# Antibody Fv variants against lysine–tRNA ligase

Target sequence, from a lysine–tRNA ligase protein: MNRISVSSSNIRSIGYDPDSETLEIEFHSGGIYQYFGVPSNVYDALMSASSHGGFFAANVKDNYRWQKIL

Starting antibody Fv: VH: EVQLLESGGGLVQPGGSLRLSCAASGFTFSKSEMSWVRQAPGKGLEWVSSITSRGRRTYYADSVKGRFTISRDNSKNTLYLQMNSLRAEDTAVYYCARFLFIESRGIYIMDVWGQGTTVTVSS VL: QAVLTQPASLSASPGASASLTCTLRSGISEDVGAVYWYQQKPGSPPQYLLRYYSDSDKQQGSGVPSRFSGSKDASANAGILLISGLQSEDEADYYCMIFHILNEVFGGGTKLTVL

Here is the predicted structure of the unmutated complex.
């Protein structure tokens, strides 16, 4: 999945596939995670938030099924 | 050329119903998220409803939830808004708008709007 | 609940600059993130101008002149649309918008008059 680099202390890059509703997060620690069933409005809000890491922790981390892929 | 054309507006009594349509052309409609945004006379823009590209998810402003239903027919490149239990405060120009996903930036923008269709709710 | 507040009107002379503010207020003291700007002329639908997140993360709408630019005033928690070299055709209503987790939020709009 293509990811876009973002300015964040914890997140290196973020990708999204609207068709599968899959959010992919690469962390600076090196882990890559996929979050499933993430609606496009949540993705829009994440990419628009003043803190990408803060938004992720508050609204995504514990609200969607996920897998670690790296 | 990307175009959106709304229709179905008109004069209706309070409690009545209308169905708005938005005909899309010049882009892959089935890959675009769509919104309805309204503007009351002399007022600002107010988001009403949005629908995902395949219609799997729908979103509504609190002011219309339970009364309005957004839908789409991707085989006809058409977006719809079914408006029931209309109130005087629903009087507005209704625009449809598309979201463009800019892949290189990873962002959505609401870049193309239709010309609008006017709904007047008056007894 | 997020609210975007814009001054109702602003006037400026041809050739001058106009600075249009869009202030975010929310119940949890949320900082403003990406701000989207739209221009609307009488009798016409809104047209997308630009998105501003930061100087390194901004996006100009297709065909929008470079004299339209975005910035932020962090102390005021506001997005800013700067229009330099004002032309008579810039007389319009200007709306800001943000994506919030539950909805799209528009500001009330600013009517810009070029005199």
């Amino acid at each position: 999945m293509n990811r876009i680099s973002v300015s964040s202390s914890n997140i290196r890059s973020i990708g999204y596939d609207p068709d599968s509703e899959t959010l992919e997060i690469e962390f600076h620690s090196g882990g890559i995670y996929q979050y499933f069933g993430v609606p496009s409005n949540v993705y829009d809000a994440l990419m628009s938030a003043s803190s990408h890491g803060g938004f992720f922790a508050a609204n995504v981390k514990d609200n969607y099924r996920w897998q670690k892929i790296l | 050329e990307v175009q959106l054309l709304e229709s179905g507006g008109g004069l209706v009594q309070p409690g009545g119903s209308l169905r708005l349509s938005c005909a899309a052309s010049g882009f892959t409609f089935s890959k675009s998220e769509m919104s309805w945004v309204r503007q009351a006379p002399g007022k600002g823009l107010e988001w009403v409803s949005s629908i995902t590209s395949r219609g799997r998810r729908t979103y509504y402003a609190d002011s219309v939830k339970g009364r309005f239903t957004i839908s789409r027919d991707n085989s006809k490149n058409t977006l719809y808004l079914q408006m029931n239990s209309l109130r005087a405060e629903d009087t507005a120009v209704y625009y449809c708008a598309r979201f463009l996903f800019i892949e290189s930036r990873g962002i959505y923008i609401m870049d193309v709007w239709g010309q609008g269709t006017t709904v007047t709710v008056s007894s | 609940q997020a609210v975007l507040t814009q001054p109702a009107s602003l006037s400026a002379s041809p050739g001058a600059s106009a600075s249009l503010t869009c202030t975010l207020r929310s119940g949890i003291s949320e900082d403003v993130g990406a701000v989207y700007w739209y221009q609307q002329k009488p009798g016409s639908p809104p047209q997308y101008l630009l998105r501003y997140y930061s100087d390194s993360d901004k996006q100009q709408g297709s065909g929008v002149p470079s004299r339209f630019s975005g910035s932020k005033d962090a102390s005021a928690n506001a997005g800013i649309l700067l229009i330099s070299g004002l032309q008579s055709e810039d007389e319009a209503d200007y709306y800001c918008m943000i994506f919030h987790i539950l909805n799209e939020v528009f500001g009330g709009g600013t009517k810009l008059t070029v005199l």

Binder residues are marked HC (heavy chain) or LC (light chain), unmarked residues belong to the target, and numbering is sequential along each chain. All structures and binding outcomes described here were computed, and none was measured.

The site centred on the target's helix from Ser40 to Ser48. The heavy chain met Ser40, Asn41, Tyr43 and Asp44, and reached the neighbouring Gly37, Pro39 and acidic Glu21. The light chain also touched Asp44 and covered the stretch from Met47 to His52.

## 1. LC Phe99Leu

LC Phe99Leu gave a large predicted loss against the starting design. The CDR-L3 phenylalanine had rested against Asp44, and with leucine the complex could not be modelled reliably. In this background, the interface may have depended on the ring's broader surface.

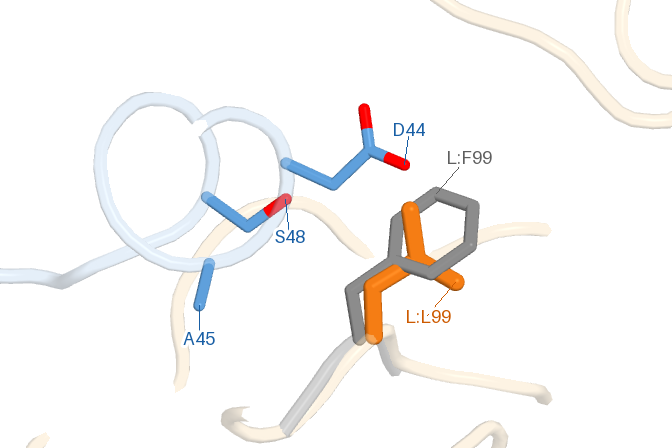
LC Phe99Leu is overlaid on the earlier pose, with the old side chain gray, the new one orange, and target Asp44, Ala45 and Ser48 blue. These views use one predicted model apiece and draw its polar contacts as dashes; the text counts only contacts that most of the models share.

## 2. HC Tyr59Thr + LC Arg51His

HC Tyr59Thr + LC Arg51His also produced a large predicted loss. The tyrosine had lain against Asn41, and the framework arginine had hydrogen-bonded to the Met47 backbone. Both shorter side chains may have failed to reach their partners, but the variant's placement was uncertain and neither replacement was tested alone.

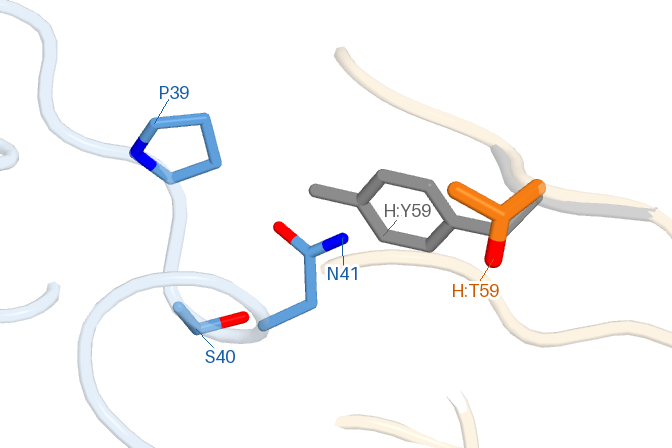
HC Tyr59Thr is overlaid on the earlier pose beside target Pro39, Ser40 and Asn41.

## 3. HC Ser53Arg

Predicted binding was essentially unchanged by HC Ser53Arg. The CDR-H2 serine had only grazed Asp19, whereas arginine formed a salt bridge with it and leaned on Pro18. The cost of desolvating and ordering a long, charged side chain may have offset these contacts, and serine was retained.

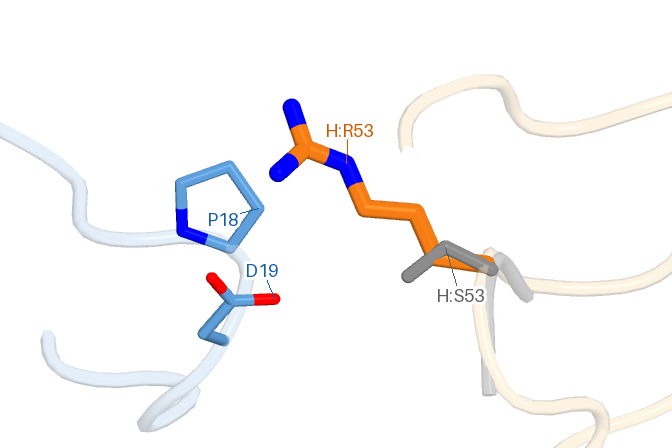
HC Ser53Arg is shown with target Pro18 and Asp19.

## 4. HC Tyr59Val + LC Ala34Ser

A large predicted loss followed HC Tyr59Val + LC Ala34Ser. The ring against Asn41 was again removed, along with a CDR-L1 alanine that had fitted against Ser48 and shared a backbone hydrogen bond with it. No dependable structure emerged. Together with step 2, this suggested a need for HC Tyr59, although both tests included another replacement.

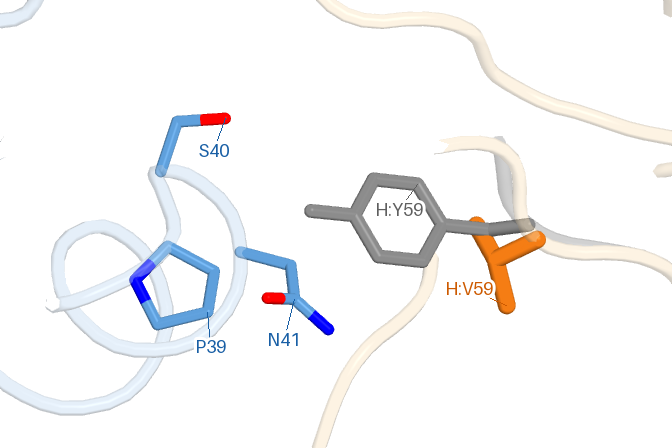
HC Tyr59Val is superimposed on the earlier pose near target Pro39, Ser40 and Asn41.

## 5. HC Tyr108Asn

HC Tyr108Asn made little predicted difference and was not kept. The CDR-H3 tyrosine had covered Tyr43 and Asp44. Asparagine gave up Tyr43 but stayed against Asp44 and hydrogen-bonded to it, while HC Arg56 gained a bond to the Asp19 backbone. The new polar contacts plausibly compensated for the missing ring.

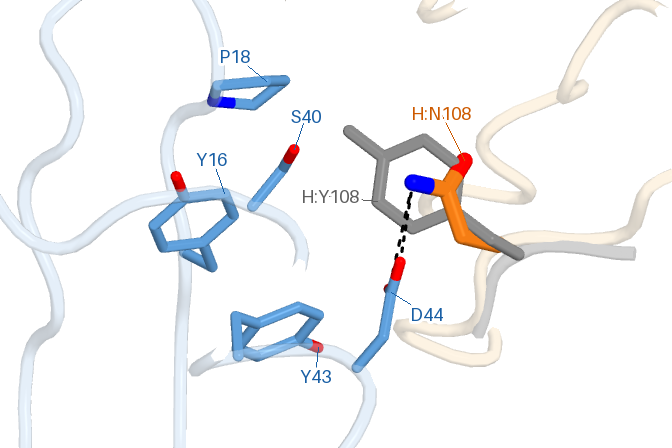
HC Tyr108Asn appears with target Ser40, Tyr43 and Asp44.

## 6. LC Glu104Tyr

LC Glu104Tyr brought a large predicted gain, and this variant became the best design so far. The CDR-L3 glutamate had made no consistent contact, whereas tyrosine hydrogen-bonded to Asp44. HC Tyr59 also gained hydrogen bonds to the Ser40 side chain and the backbones of Ser40 and Asn41. Exchanging a carboxylate for a neutral donor probably relieved repulsion near Asp44 and helped the helix settle against both chains.

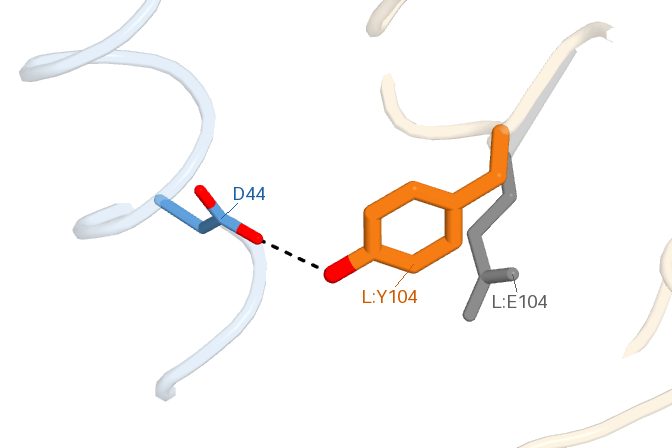
LC Glu104Tyr is shown beside target Asp44.

## 7. HC Arg57Gln

HC Arg57Gln led to a predicted loss relative to the design from step 6. Glutamine preserved the packing against Pro39, but not the arginine's salt bridge to Glu21 or its hydrogen bond to the Gly37 backbone. New packing between LC Tyr104 and Asp44 apparently did not make up the difference.

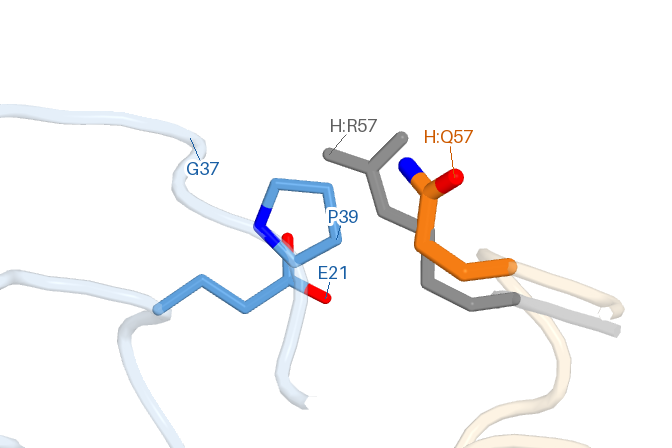
HC Arg57Gln is drawn with target Glu21, Gly37 and Pro39.

## 8. HC Tyr108Leu

With HC Tyr108Leu, the predicted loss was large. Tyrosine had spanned Ser40, Tyr43 and Asp44, but leucine reached only Asp44, and HC Tyr59 lost its bond to the Asn41 backbone. Unlike the asparagine tolerated in the earlier background, leucine could offer no side-chain hydrogen bond in exchange for the ring, which may explain the contrast.

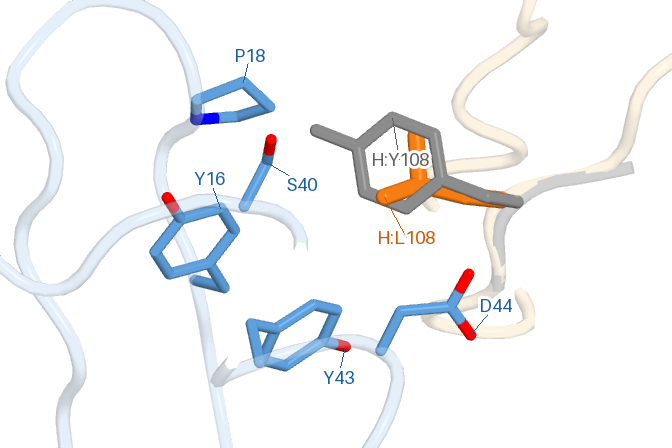
HC Tyr108Leu is shown near target Ser40, Tyr43 and Asp44.

## 9. HC Gly106Arg

HC Gly106Arg caused a large predicted loss. The glycine backbone had hydrogen-bonded to Tyr43, and the variant had no well-defined binding position. Arginine probably crowded this close approach or disfavoured a CDR-H3 conformation open to glycine.

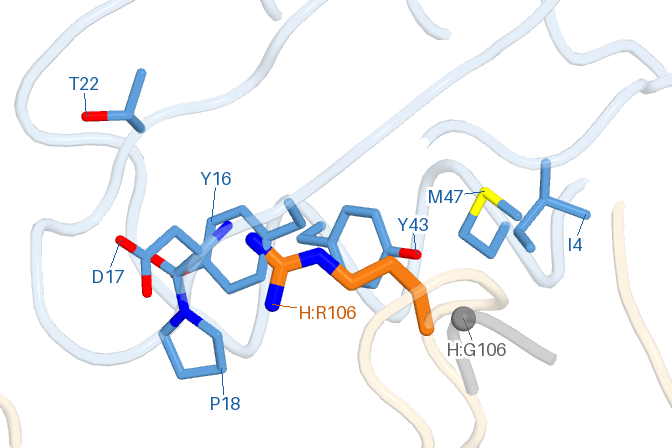
HC Gly106Arg is overlaid on the earlier pose among target residues including Ile4, Tyr16, Pro18, Tyr43 and Met47.

## 10. HC Thr52Ala + HC Phe101Val

The pair HC Thr52Ala + HC Phe101Val incurred a large predicted loss. The threonine had merely brushed Ser40, while the phenylalanine had nestled against Pro18 and Tyr43. Losing that hydrophobic packing was a plausible cause, but the modelled complex was unreliable and the two effects could not be separated.

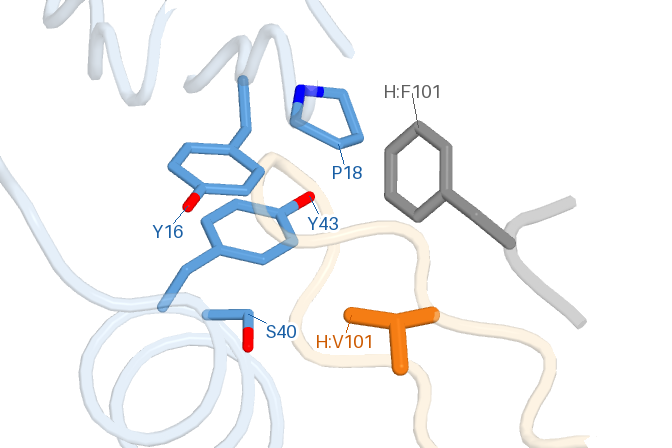
HC Phe101Val is superimposed on the earlier pose with target Tyr16, Pro18, Ser40 and Tyr43.

## 11. HC Ile107Glu

For HC Ile107Glu, the result was a large predicted loss, with no trustworthy bound structure. The isoleucine's marginal contact with Tyr43 did not explain this. It may have supported the CDR-H3 loop, or the added negative charge may have been unfavourable there.

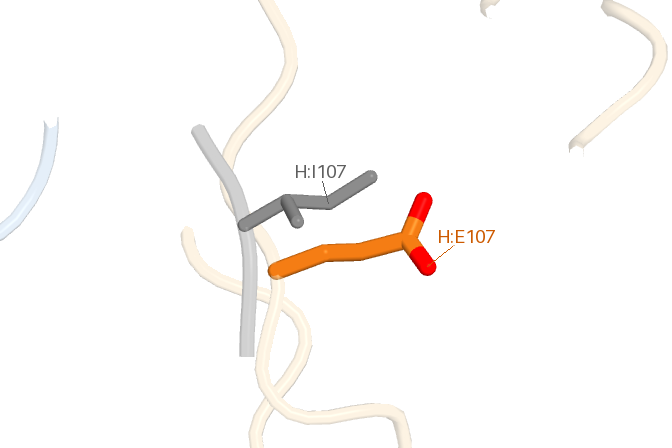
HC Ile107Glu is overlaid on the earlier pose, with no target residue close enough to draw.

## 12. HC Ser53Ile + HC Arg57Tyr

HC Ser53Ile + HC Arg57Tyr yielded a predicted gain, and both joined LC Tyr104 in the best design so far. Isoleucine packed against Asp19, which serine had scarcely reached. Tyrosine exchanged the Glu21 salt bridge for packing against that residue, while keeping the Pro39 contact and the Gly37 backbone bond. Elsewhere, HC Arg54 gained a salt bridge to Asp19 and LC Tyr53 settled against Ser50. A closer fit seemed to outweigh the lost ion pair, though neither replacement could be credited alone.

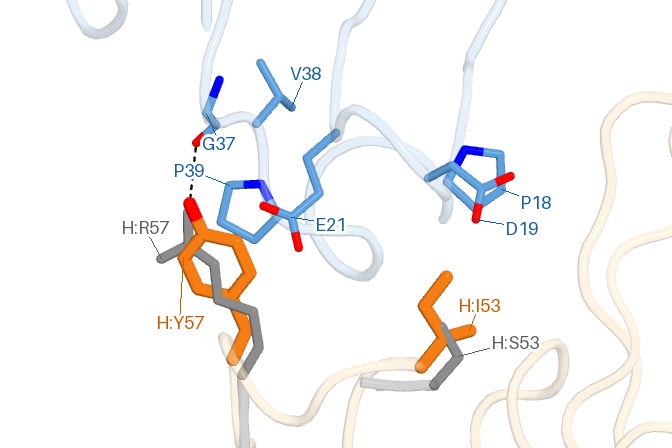
HC Ser53Ile + HC Arg57Tyr are shown with target Asp19, Glu21, Gly37 and Pro39.

## 13. LC Gly33Thr + LC Tyr53Phe

LC Gly33Thr + LC Tyr53Phe resulted in a large predicted loss and an uncertain binding geometry. The CDR-L2 tyrosine had lain along Ser48, Ala49, Ser50 and His52, hydrogen-bonding to His52 and the backbones of Ala49 and Ser50. The glycine had lightly touched Ser48 through Ser50. Removal of the hydroxyl, crowding by threonine, or both could have been responsible.

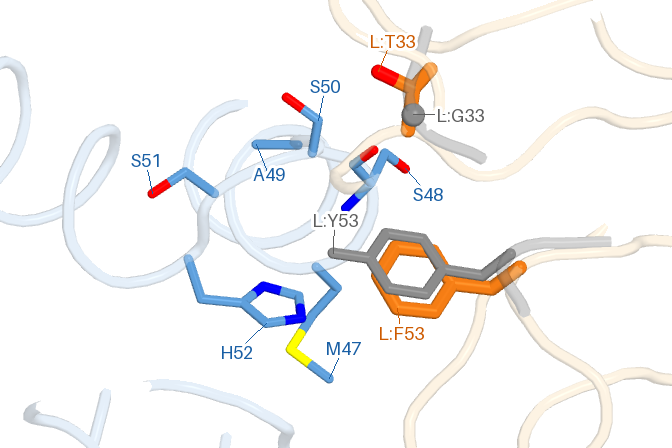
LC Gly33Thr + LC Tyr53Phe are overlaid on the earlier pose along target Met47 through His52.

## 14. HC Tyr57Ser + LC Phe99Leu

Together, HC Tyr57Ser + LC Phe99Leu left predicted binding about level, and the pair was not adopted. Serine lost the Gly37 bond and hardly reached Glu21 or Pro39. Leucine lay against Asp44 and Ala45, as phenylalanine had. The even result could have concealed opposing effects.

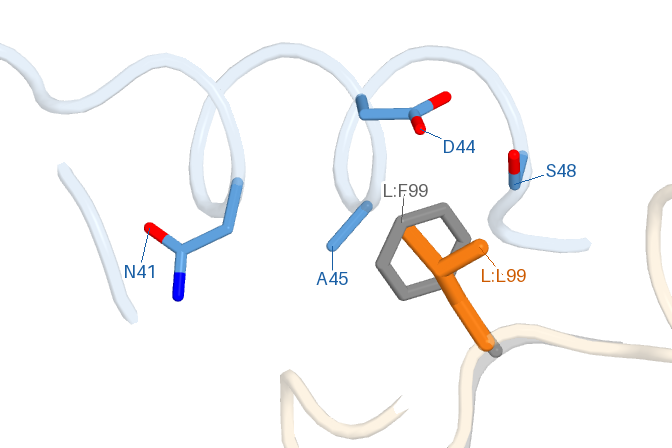
LC Phe99Leu is drawn with target Asn41, Asp44, Ala45 and Ser48.

## 15. LC Phe99Leu

On its own, LC Phe99Leu gave a predicted gain and entered the best design so far. Both side chains contacted Asp44 and Ala45, so the contacts did not explain the improvement. The reversal from step 1 showed a dependence on background: the intervening replacements may have secured the interface enough to accommodate leucine. Comparison with step 14 also implied that HC Tyr57Ser had cancelled this benefit.

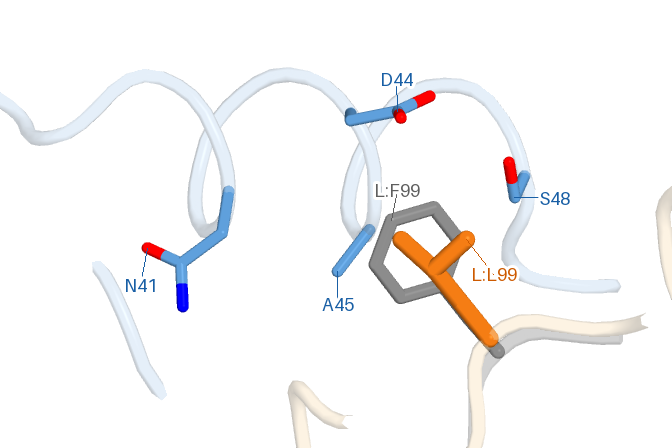
LC Phe99Leu appears beside target Asn41, Asp44, Ala45 and Ser48.

## 16. HC Thr52Leu + HC Arg56Lys

A large predicted loss accompanied HC Thr52Leu + HC Arg56Lys, and the Fv could not be placed with confidence. The threonine had skimmed Glu21 and Ser40, and the arginine had formed a salt bridge with Glu21. Lysine retained the charge but offered different hydrogen-bonding geometry, while leucine may have distorted CDR-H2. Their contributions remained unresolved.

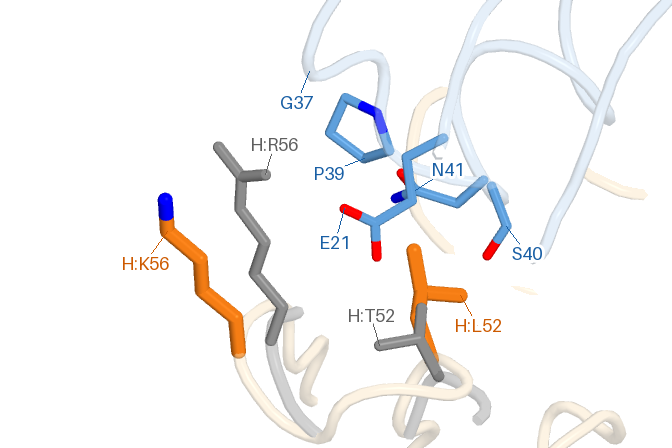
HC Thr52Leu + HC Arg56Lys are superimposed on the earlier pose near target Glu21, Pro39 and Ser40.

## 17. HC Arg54Ser

HC Arg54Ser was predicted to be roughly neutral and was not carried forward. In the best design so far, the arginine lay against Asp19 and hydrogen-bonded to its backbone, whereas serine only grazed Glu21. These arginine contacts therefore appeared to contribute little overall.

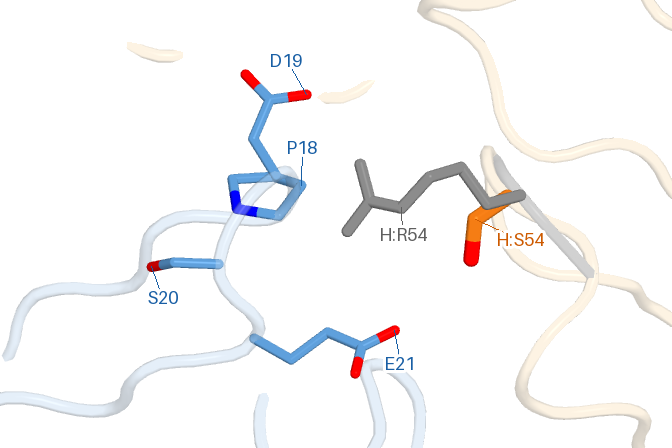
HC Arg54Ser is shown with target Pro18 through Glu21.

## 18. HC Tyr57Phe

Neither a clear predicted gain nor a loss came from HC Tyr57Phe, so tyrosine stayed. Phenylalanine kept the packing against Glu21 and Pro39 without the Gly37 hydrogen bond, suggesting that the ring mattered more than its hydroxyl.

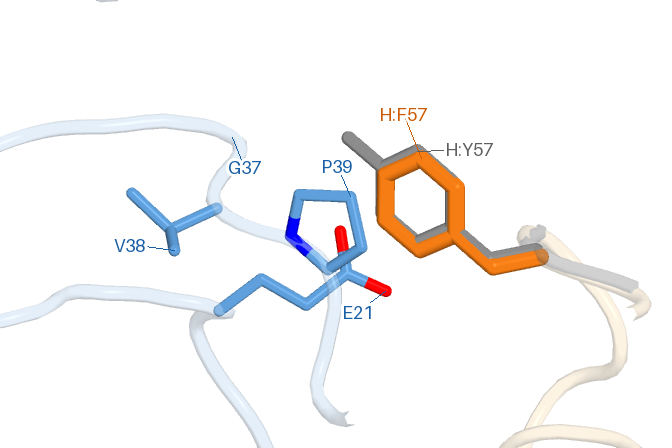
HC Tyr57Phe is drawn beside target Glu21, Gly37, Val38 and Pro39.

## Final design and target preferences

The best design overall came from step 15: VH: EVQLLESGGGLVQPGGSLRLSCAASGFTFSKSEMSWVRQAPGKGLEWVSSITIRGRYTYYADSVKGRFTISRDNSKNTLYLQMNSLRAEDTAVYYCARFLFIESRGIYIMDVWGQGTTVTVSS VL: QAVLTQPASLSASPGASASLTCTLRSGISEDVGAVYWYQQKPGSPPQYLLRYYSDSDKQQGSGVPSRFSGSKDASANAGILLISGLQSEDEADYYCMILHILNYVFGGGTKLTVL

It carried HC Ser53Ile + HC Arg57Tyr + LC Phe99Leu + LC Glu104Tyr and showed a large predicted gain over the start, with a confidently modelled interface.

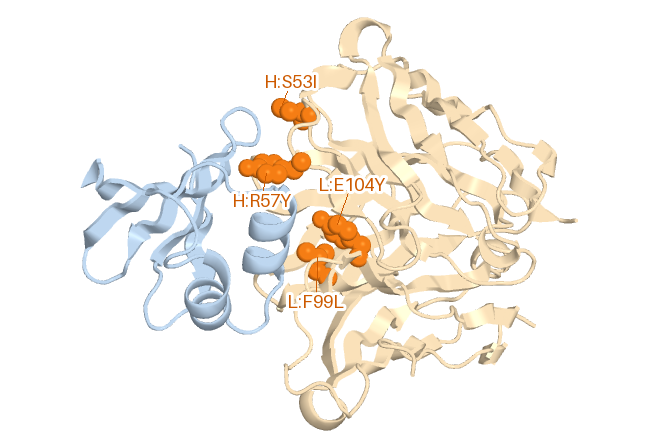
The whole final complex is shown with the target pale blue, the binder pale orange, and side chains that differ from the start as orange spheres.

Along the target helix, the predictions favoured neutral hydrogen-bond donors near Asp44, most clearly LC Tyr104 in place of glutamate. HC position 108 accepted tyrosine or, in the starting background, asparagine. Leucine was preferred at LC position 99 only once the other retained replacements were present. Beside Asp19 and Glu21, the favoured combination was isoleucine at HC position 53 with an aromatic ring at HC position 57, while arginine at HC position 53 or 54 offered no clear advantage over serine.

The predictions also favoured preserving HC Gly106 and HC Ile107. On the weaker evidence of paired replacements, they supported keeping the aromatic HC Tyr59, HC Phe101 and LC Tyr53, the long donors HC Arg56 and LC Arg51, and the small HC Thr52, LC Gly33 and LC Ala34. The clearest choices to avoid were arginine at HC position 106, glutamate at HC position 107 or LC position 104, and leucine at HC position 108.